# Fitting an antibody to super-infection exclusion protein B

How does an antibody cover exposed aromatic and aliphatic side chains while also satisfying the lysines, amides and backbone groups among them? That is the problem posed by this site on super-infection exclusion protein B, from Gammaproteobacteria. All the structures and outcomes here are predicted by a model, and none is measured.

Here is the target: IKMQNDKVRSVIQNLTEEQSMVLCAALNEGRKYVVTSKQFPYISELIELGVLNKTFSRWNGKHILFPIEDIYWTELVASYDPYNIEIKPRPRSK

And here is the starting antibody Fv: VH: QVQLVQSGAEVKKPGASVKVSCKASGYTFTDATMNWVRQAPGQGLEWIGVIIIALELIWLDQKFKDRVTITVDKSTSTAYMELSSLRSEDTAVYYCARSYFDDPAFDYWGQGTLVTVSS VL: EIVLTQSPATLSLSPGERATLSCRASESLLNDGENFLNWFQQKPGQPPKLLIHAASTLASGVPSRFSGSGSGTDFTLTISSLEPEDFAVYFCQQTFVVPWTFGGGTKVEIK

Predicted starting complex, target first:
């Protein structure tokens, strides 16, 4: 649990601006999935990091829905600043 | 000029595998998807699956999920579909067809590859 | 899985006549004002050729005698005046929900 939580916070802390924008779109709408239309490189990166779930993705029309993994969603919600539309990583061990 | 050129006809025995290639030219391969569709003699069209090439993300019709492998070689702009454990009912023309994930019109098709499975 | 039912199975007509082909979906194909329904023409020994996408948008190079209409679950392909080269099989296809599916086809044949 502790080692997994430290990994999750490390991944979130090191998100690129583009990766964060993708996740902020989902957070801003309160939806536990990312909807892709044009952001393939960042979607691929988030899948590799384990933030997005490739196996349970769903393709509807021109949209693919990638579920956000529960362990990441919990920390992302806690870290999200809806006023500034940004993810502010939380300090470790607080 | 968009072009999809498929590998040649194959004759196979039941239980064998076949791998059909589809070489793309005239567009940016990784921007698109590649679909695989088959048509048995005198029958309609049956969608097999699709790959979103940039993500290498694959969807298959459930009836094929244990027997079909879809892959790409980005360096040669070539898509592949391999069907294993062939049966006589797998005799069909196999097509590749391009689309885009956000514009799912199948606008260009390969010429087709006849796969004959004879006992 | 979305089932597409085409009717009639065979349409026997003469050149110059109007052809009306029906495609009915088991679920709505409409999303955000767009219908995810394509129409294809296929002649023997050839791959399918895209005629219409998004229910009503004519594909590049397709003659204007072809038109698509309908929304939701009921769709129609119309050929206003049949030419000799239009005698072929026509398929509808949905690309809304994977697995994508085709209708069974309508054969348009010379009377």
């Amino acid at each position: 649990i502790k080692m997994q939580n430290d990994k999750v916070r490390s991944v979130i802390q090191n998100l690129t601006e583009e990766q964060s924008m993708v996740l902020c779109a989902a957070l801003n709408e309160g939806r536990k999935y990312v909807v892709t239309s044009k952001q393939f490189p960042y979607i691929s990166e988030l899948i590799e990091l384990g933030v997005l779930n490739k196996t349970f993705s769903r393709w509807n029309g021109k949209h693919i829905l990638f579920p956000i993994e529960d362990i990441y969603w919990t920390e992302l919600v806690a870290s999200y600043d809806p006023y500034n539309i940004e993810i502010k990583p939380r300090p470790r061990s607080k | 000029q968009v072009q999809l050129v498929q590998s040649g006809a194959e004759v196979k025995k039941p239980g064998a595998s076949v791998k059909v290639s589809c070489k793309a030219s005239g567009y940016t391969f990784t921007d698109a998807t590649m679909n695989w569709v088959r048509q048995a003699p005198g029958q309609g069209l049956e969608w097999i699956g699709v790959i979103i090439i940039a993500l290498e993300l694959i969807w298959l019709d459930q009836k094929f999920k244990d027997r079909v492998t879809i892959t790409v070689d980005k360096s040669t702009s070539t898509a592949y579909m391999e069907l294993s454990s062939l049966r006589s009912e797998d005799t069909a023309v196999y097509y590749c067809a391009r689309s885009y994930f956000d514009d799912p019109a199948f606008d260009y098709w390969g010429q087709g590859t006849l796969v004959t499975v004879s006992s | 899985e979305i089932v597409l039912t085409q009717s009639p199975a065979t349409l026997s007509l003469s050149p110059g006549e109007r052809a009306t082909l029906s495609c009915r979906a088991s679920e709505s194909l409409l999303n955000d004002g767009e219908n995810f329904l394509n129409w294809f023409q296929q002649k023997p020994g050839q791959p399918p050729k895209l005629l219409i996408h998004a229910a009503s948008t004519l594909a590049s190079g397709v003659p204007s005698r072809f038109s698509g209409s309908g929304s939701g679950t009921d769709f129609t392909l119309t050929i206003s005046s049949l030419e000799p080269e239009d005698f072929a099989v026509y398929f509808c296809q949905q690309t809304f929900v994977v697995p994508w599916t085709f209708g069974g086809g309508t054969k348009v044949e010379i009377k």

Numbering runs sequentially along each chain. At the start, both antibody chains gather around target W59. Heavy-chain loops also cover target F40, I64 and F66, while the light chain meets target N60, G61 and K62. We compare each design with its parent sequence, the best one so far.

## Heavy-chain L57Y + light-chain V98L

With heavy-chain L57Y + light-chain V98L, computed binding goes down. In the parent sequence, the leucine rests against target K54 and F66, and the valine against target W59. The larger replacements may crowd these spots, but there is no reliable pose to check. We keep neither.

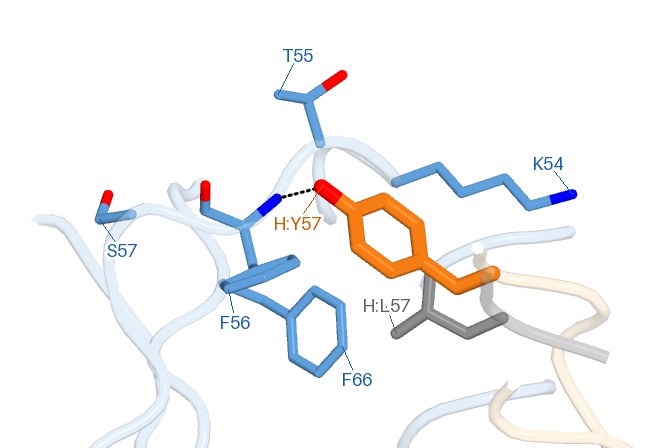
Heavy-chain L57Y is shown with the old side chain in gray, the new one in orange, and target residues including K54 and F66 in blue. The close-ups each come from a single predicted structure, whose polar contacts are dashed; the description keeps to bonds found in a majority of the models.

## Light-chain F96T

Light-chain F96T leaves predicted binding essentially unchanged. The ring's packing against target N60 and G61 disappears, but the backbone hydrogen bond to G61 survives, and light-chain N31 gains one to the backbone of target N60. The ring seems dispensable, though the parent sequence stays as it is.

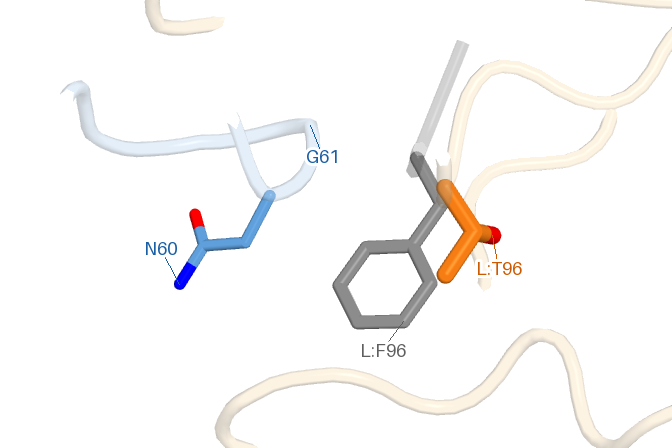
Light-chain F96T appears beside target N60 and G61.

## Heavy-chain W59F + light-chain W100H

The design with heavy-chain W59F + light-chain W100H ranks higher. The phenylalanine keeps target S57 and W59 and trades I64 for R58, while heavy-chain L57 picks up target I64. The histidine still touches target W59. Smaller rings may fit better around that residue, although we cannot credit either edit alone. Both enter the parent sequence.

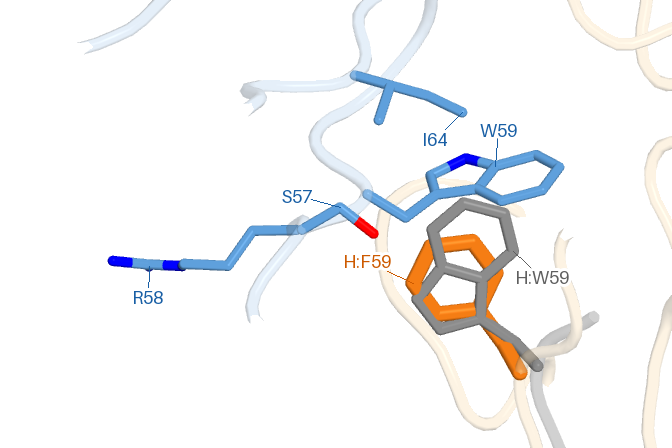
Heavy-chain W59F is drawn with target S57, R58, W59 and I64.

## Heavy-chain F59P

Heavy-chain F59P brings a large predicted loss. The phenylalanine lies along target S57, R58 and W59, whereas the proline design cannot be placed with confidence. Proline removes both the aromatic surface and a backbone NH, and either could matter. The phenylalanine stays.

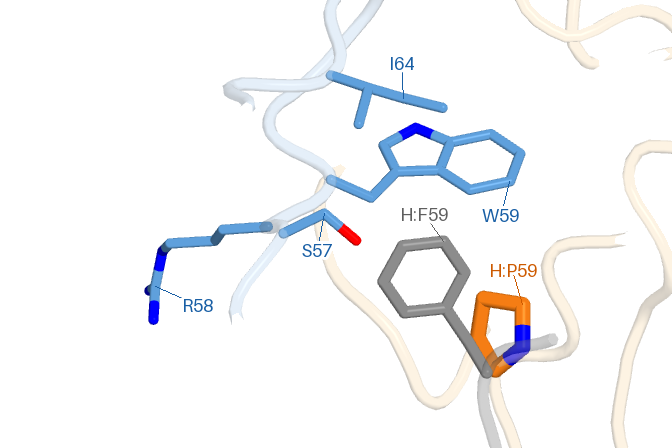
Target S57, R58, W59 and I64 accompany heavy-chain F59P.

## Light-chain D32N + V98F

Predicted binding is reduced by light-chain D32N + V98F. Light-chain position 32 loses a marginal contact with target H63, and position 98 moves from target W59 to R58. Heavy-chain V50 and I52 also lose target W59, despite new contacts elsewhere in their loop. The bulkier ring may shift the antibody, and we discard the pair.

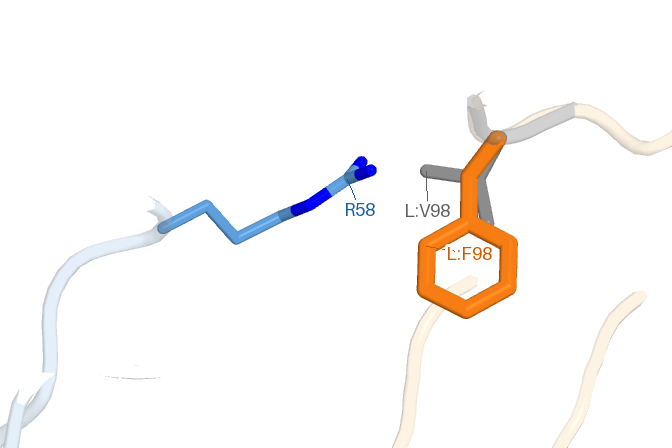
Light-chain V98F is shown with target R58, the old binder laid onto the new pose.

## Heavy-chain L55E + light-chain V98H

Heavy-chain L55E + light-chain V98H ranks far lower and is dropped. The leucine covers target F40, I43 and S44, and the valine touches target W59. No dependable pose emerges after the edits, so we can only infer that polar groups suit these largely nonpolar contacts poorly.

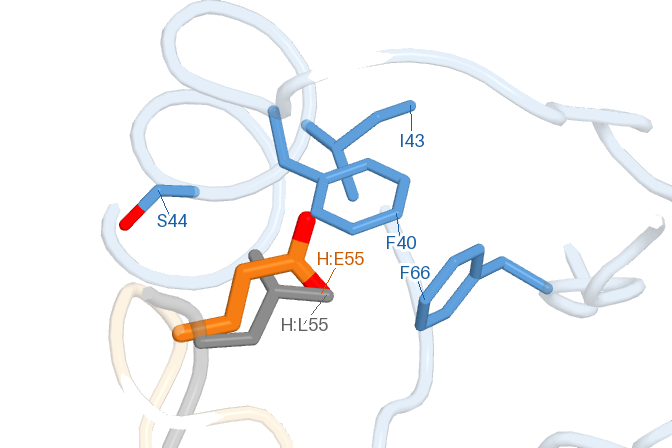
Heavy-chain L55E is laid onto the earlier pose beside target F40, I43, S44 and F66.

## Heavy-chain L55E + light-chain F36Y

Combining heavy-chain L55E + light-chain F36Y is predicted to be harmful. The glutamate retains target F40 but loses I43, S44 and a backbone hydrogen bond to K54. The tyrosine keeps target G61 but loses K62. The cost of burying a carboxylate is one plausible cause, and neither edit is retained.

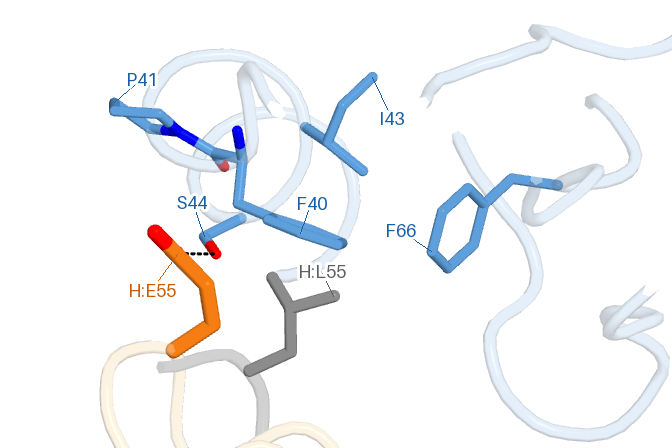
Heavy-chain L55E appears with target F40, P41, I43, S44 and F66.

## Heavy-chain F101A + light-chain V98A

Computed binding goes down with heavy-chain F101A + light-chain V98A. The phenylalanine spans target S37, F40, W59 and K62 through I64, while its replacement reaches only W59. The light-chain alanine makes no lasting contact where valine touches target W59. Lost packing probably explains the result, and the parent sequence stands.

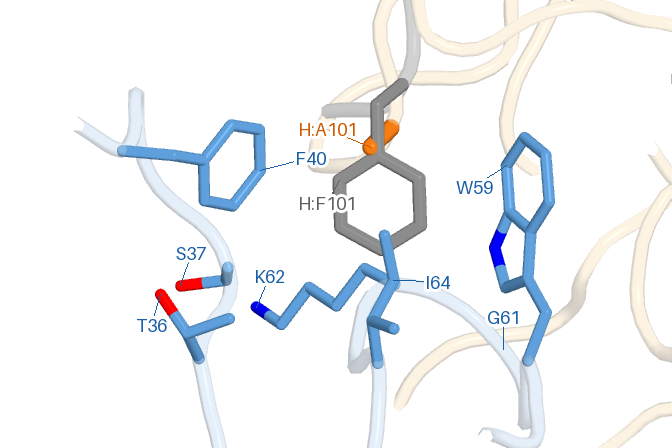
Heavy-chain F101A is drawn among target residues including S37, F40, W59 and I64.

## Heavy-chain L55A + light-chain T95N

Heavy-chain L55A + light-chain T95N gives a predicted loss. Like glutamate, alanine holds target F40 but gives up I43, S44 and the bond to K54. Light-chain position 95 only grazes target W59 and G61 either way. This suggests that leucine's shape matters, beyond its lack of charge. We leave both edits behind.

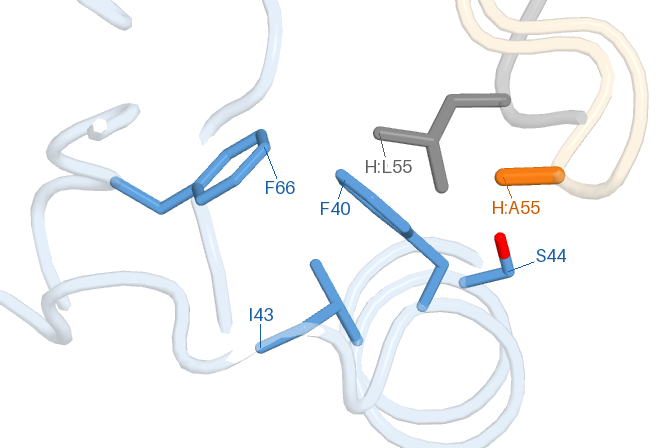
Target F40, I43, S44 and F66 are shown around heavy-chain L55A.

## Heavy-chain I52T + L57F

With heavy-chain I52T + L57F, predicted binding is sharply reduced. The isoleucine contacts target F40, W59 and I64, and the leucine contacts target K54, I64 and F66. Without a trustworthy new pose, the contacts cannot tell us whether polarity, bulk or something else is responsible. The pair is set aside.

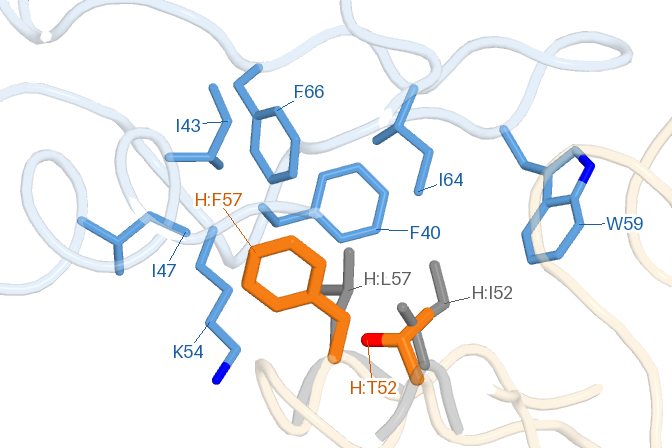
Heavy-chain I52T + L57F is laid onto the earlier pose near target F40, K54, W59, I64 and F66.

## Heavy-chain A54P

Heavy-chain A54P is predicted to be harmless, ranking about level with the parent sequence. Alanine only brushes target F40 and S44, while proline settles against F40. The loop apparently tolerates the ring, but with no clear advantage we keep alanine.

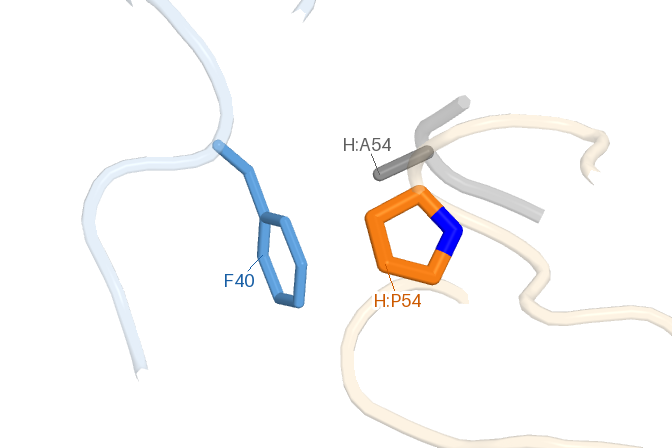
Heavy-chain A54P appears next to target F40.

## Heavy-chain L55Y + F101S

The heavy-chain L55Y + F101S design ranks much lower. Both original residues touch target F40, with the leucine extending to target I43 and S44 and the phenylalanine to target W59 and I64. The new pose is uncertain, but enlarging one side chain while stripping the other plausibly spoils the fit. Neither edit is kept.

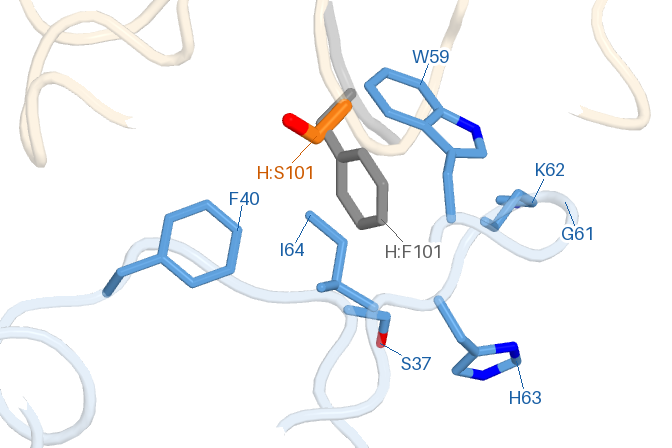
Heavy-chain F101S is laid onto the earlier pose with target residues including F40, W59 and I64.

## Light-chain F96Q + V97D

Computed binding goes up with light-chain F96Q + V97D. Glutamine preserves the backbone bond to target G61 and replaces ring packing with a hydrogen bond to target N60, which light-chain N31 now bonds as well. The aspartate, like the valine, scarcely reaches target W59. Elsewhere, heavy-chain D102 meets target K38. Better polar pairing may help, though the edits' shares are unresolved. Both join the parent sequence.

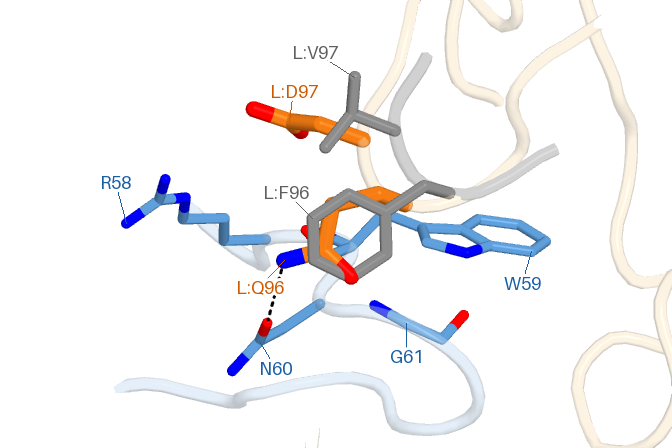
Light-chain F96Q + V97D is shown with target R58, W59, N60 and G61.

## Heavy-chain I52A

Heavy-chain I52A yields a predicted gain. Isoleucine's packing against target F40, W59 and I64 is gone, and alanine merely skims target Q39. Heavy-chain L55 and F101 lose target F40 too. But look at the backbone: heavy-chain D31, A32 and I53 now all form hydrogen bonds to target Q39. The smaller side chain seems to make room for that glutamine, and we carry the edit forward.

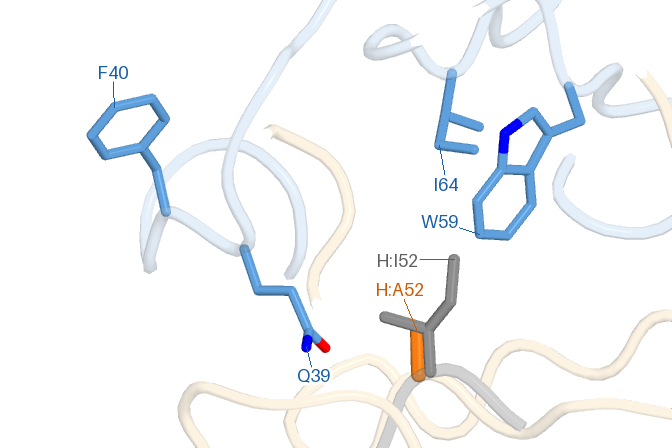
Heavy-chain I52A is drawn with target Q39, F40, W59 and I64.

## Heavy-chain D102Y

Heavy-chain D102Y is predicted to be very harmful. The aspartate touches target S37 and forms a salt bridge with target K38, whereas tyrosine only leans on K38. The bonds from heavy-chain D31, A32 and I53 to target Q39 also vanish, suggesting that the charge pair helps position this target loop. The aspartate stays.

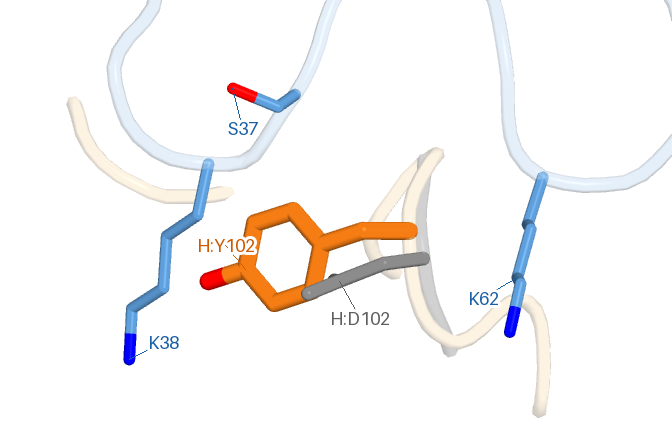
Heavy-chain D102Y appears with target S37, K38 and K62.

## Heavy-chain F59Y + light-chain Q96L

After heavy-chain F59Y + light-chain Q96L, predicted binding is about the same. Tyrosine adds a hydrogen bond to target S57 but loses R58 and I64. Leucine keeps the backbone bond to target G61, while the light-chain bonds to target N60 disappear. These changes may offset each other or each matter little, and the parent sequence remains.

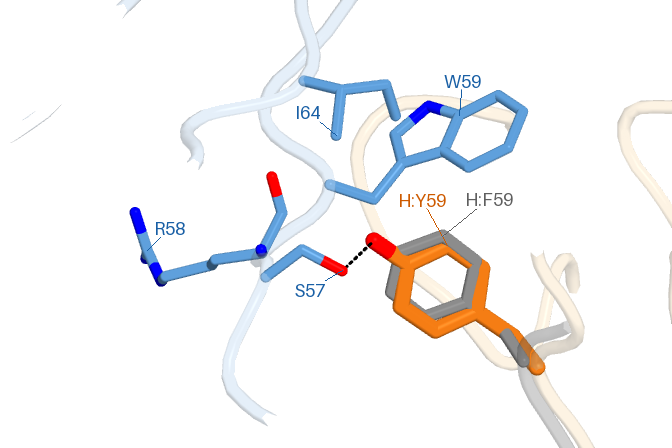
Heavy-chain F59Y is shown beside target S57, R58, W59 and I64.

## Heavy-chain I52A + W59F with light-chain F96Q + V97D + W100H

The best design carries these edits. It ranks far higher than the start and has a confidently predicted interface.

Its sequence is: VH: QVQLVQSGAEVKKPGASVKVSCKASGYTFTDATMNWVRQAPGQGLEWIGVIAIALELIFLDQKFKDRVTITVDKSTSTAYMELSSLRSEDTAVYYCARSYFDDPAFDYWGQGTLVTVSS VL: EIVLTQSPATLSLSPGERATLSCRASESLLNDGENFLNWFQQKPGQPPKLLIHAASTLASGVPSRFSGSGSGTDFTLTISSLEPEDFAVYFCQQTQDVPHTFGGGTKVEIK

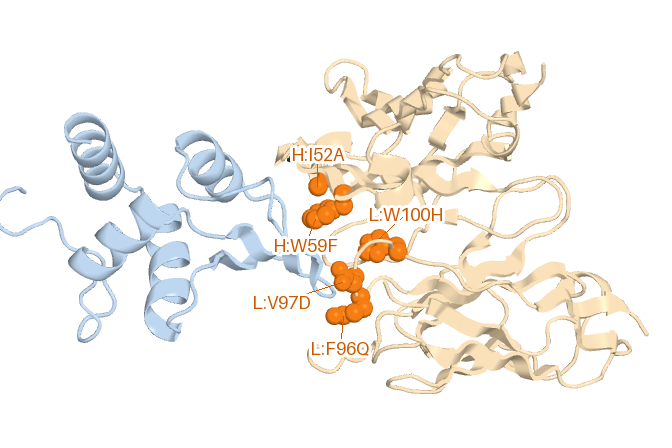
The whole final complex shows the target in pale blue, the binder in pale orange, and side chains that differ from the start as orange spheres.

So what does this target want? Around target W59, the predictions favor moderately sized side chains: heavy-chain F59 together with light-chain H100, alongside light-chain V98. They also favor keeping heavy-chain L55 and L57 near target F66, and heavy-chain F101 across target W59 and I64, although the evidence comes from paired edits.

On the polar side, they favor a small residue at heavy-chain 52, apparently letting target Q39 reach the antibody backbone, and aspartate at heavy-chain 102 opposite target K38. Light-chain E34 and F36 meet target K62. Light-chain position 96 bonds to target G61 through its backbone with every side chain tried, and glutamine there is favored in combination with light-chain D97.

The clearest things to avoid are proline at heavy-chain 59 and tyrosine at heavy-chain 102. More tentatively, the predictions disfavor aromatic rings at heavy-chain 57, small residues at heavy-chain 101, and changes in size or polarity at heavy-chain 55 and light-chain 98.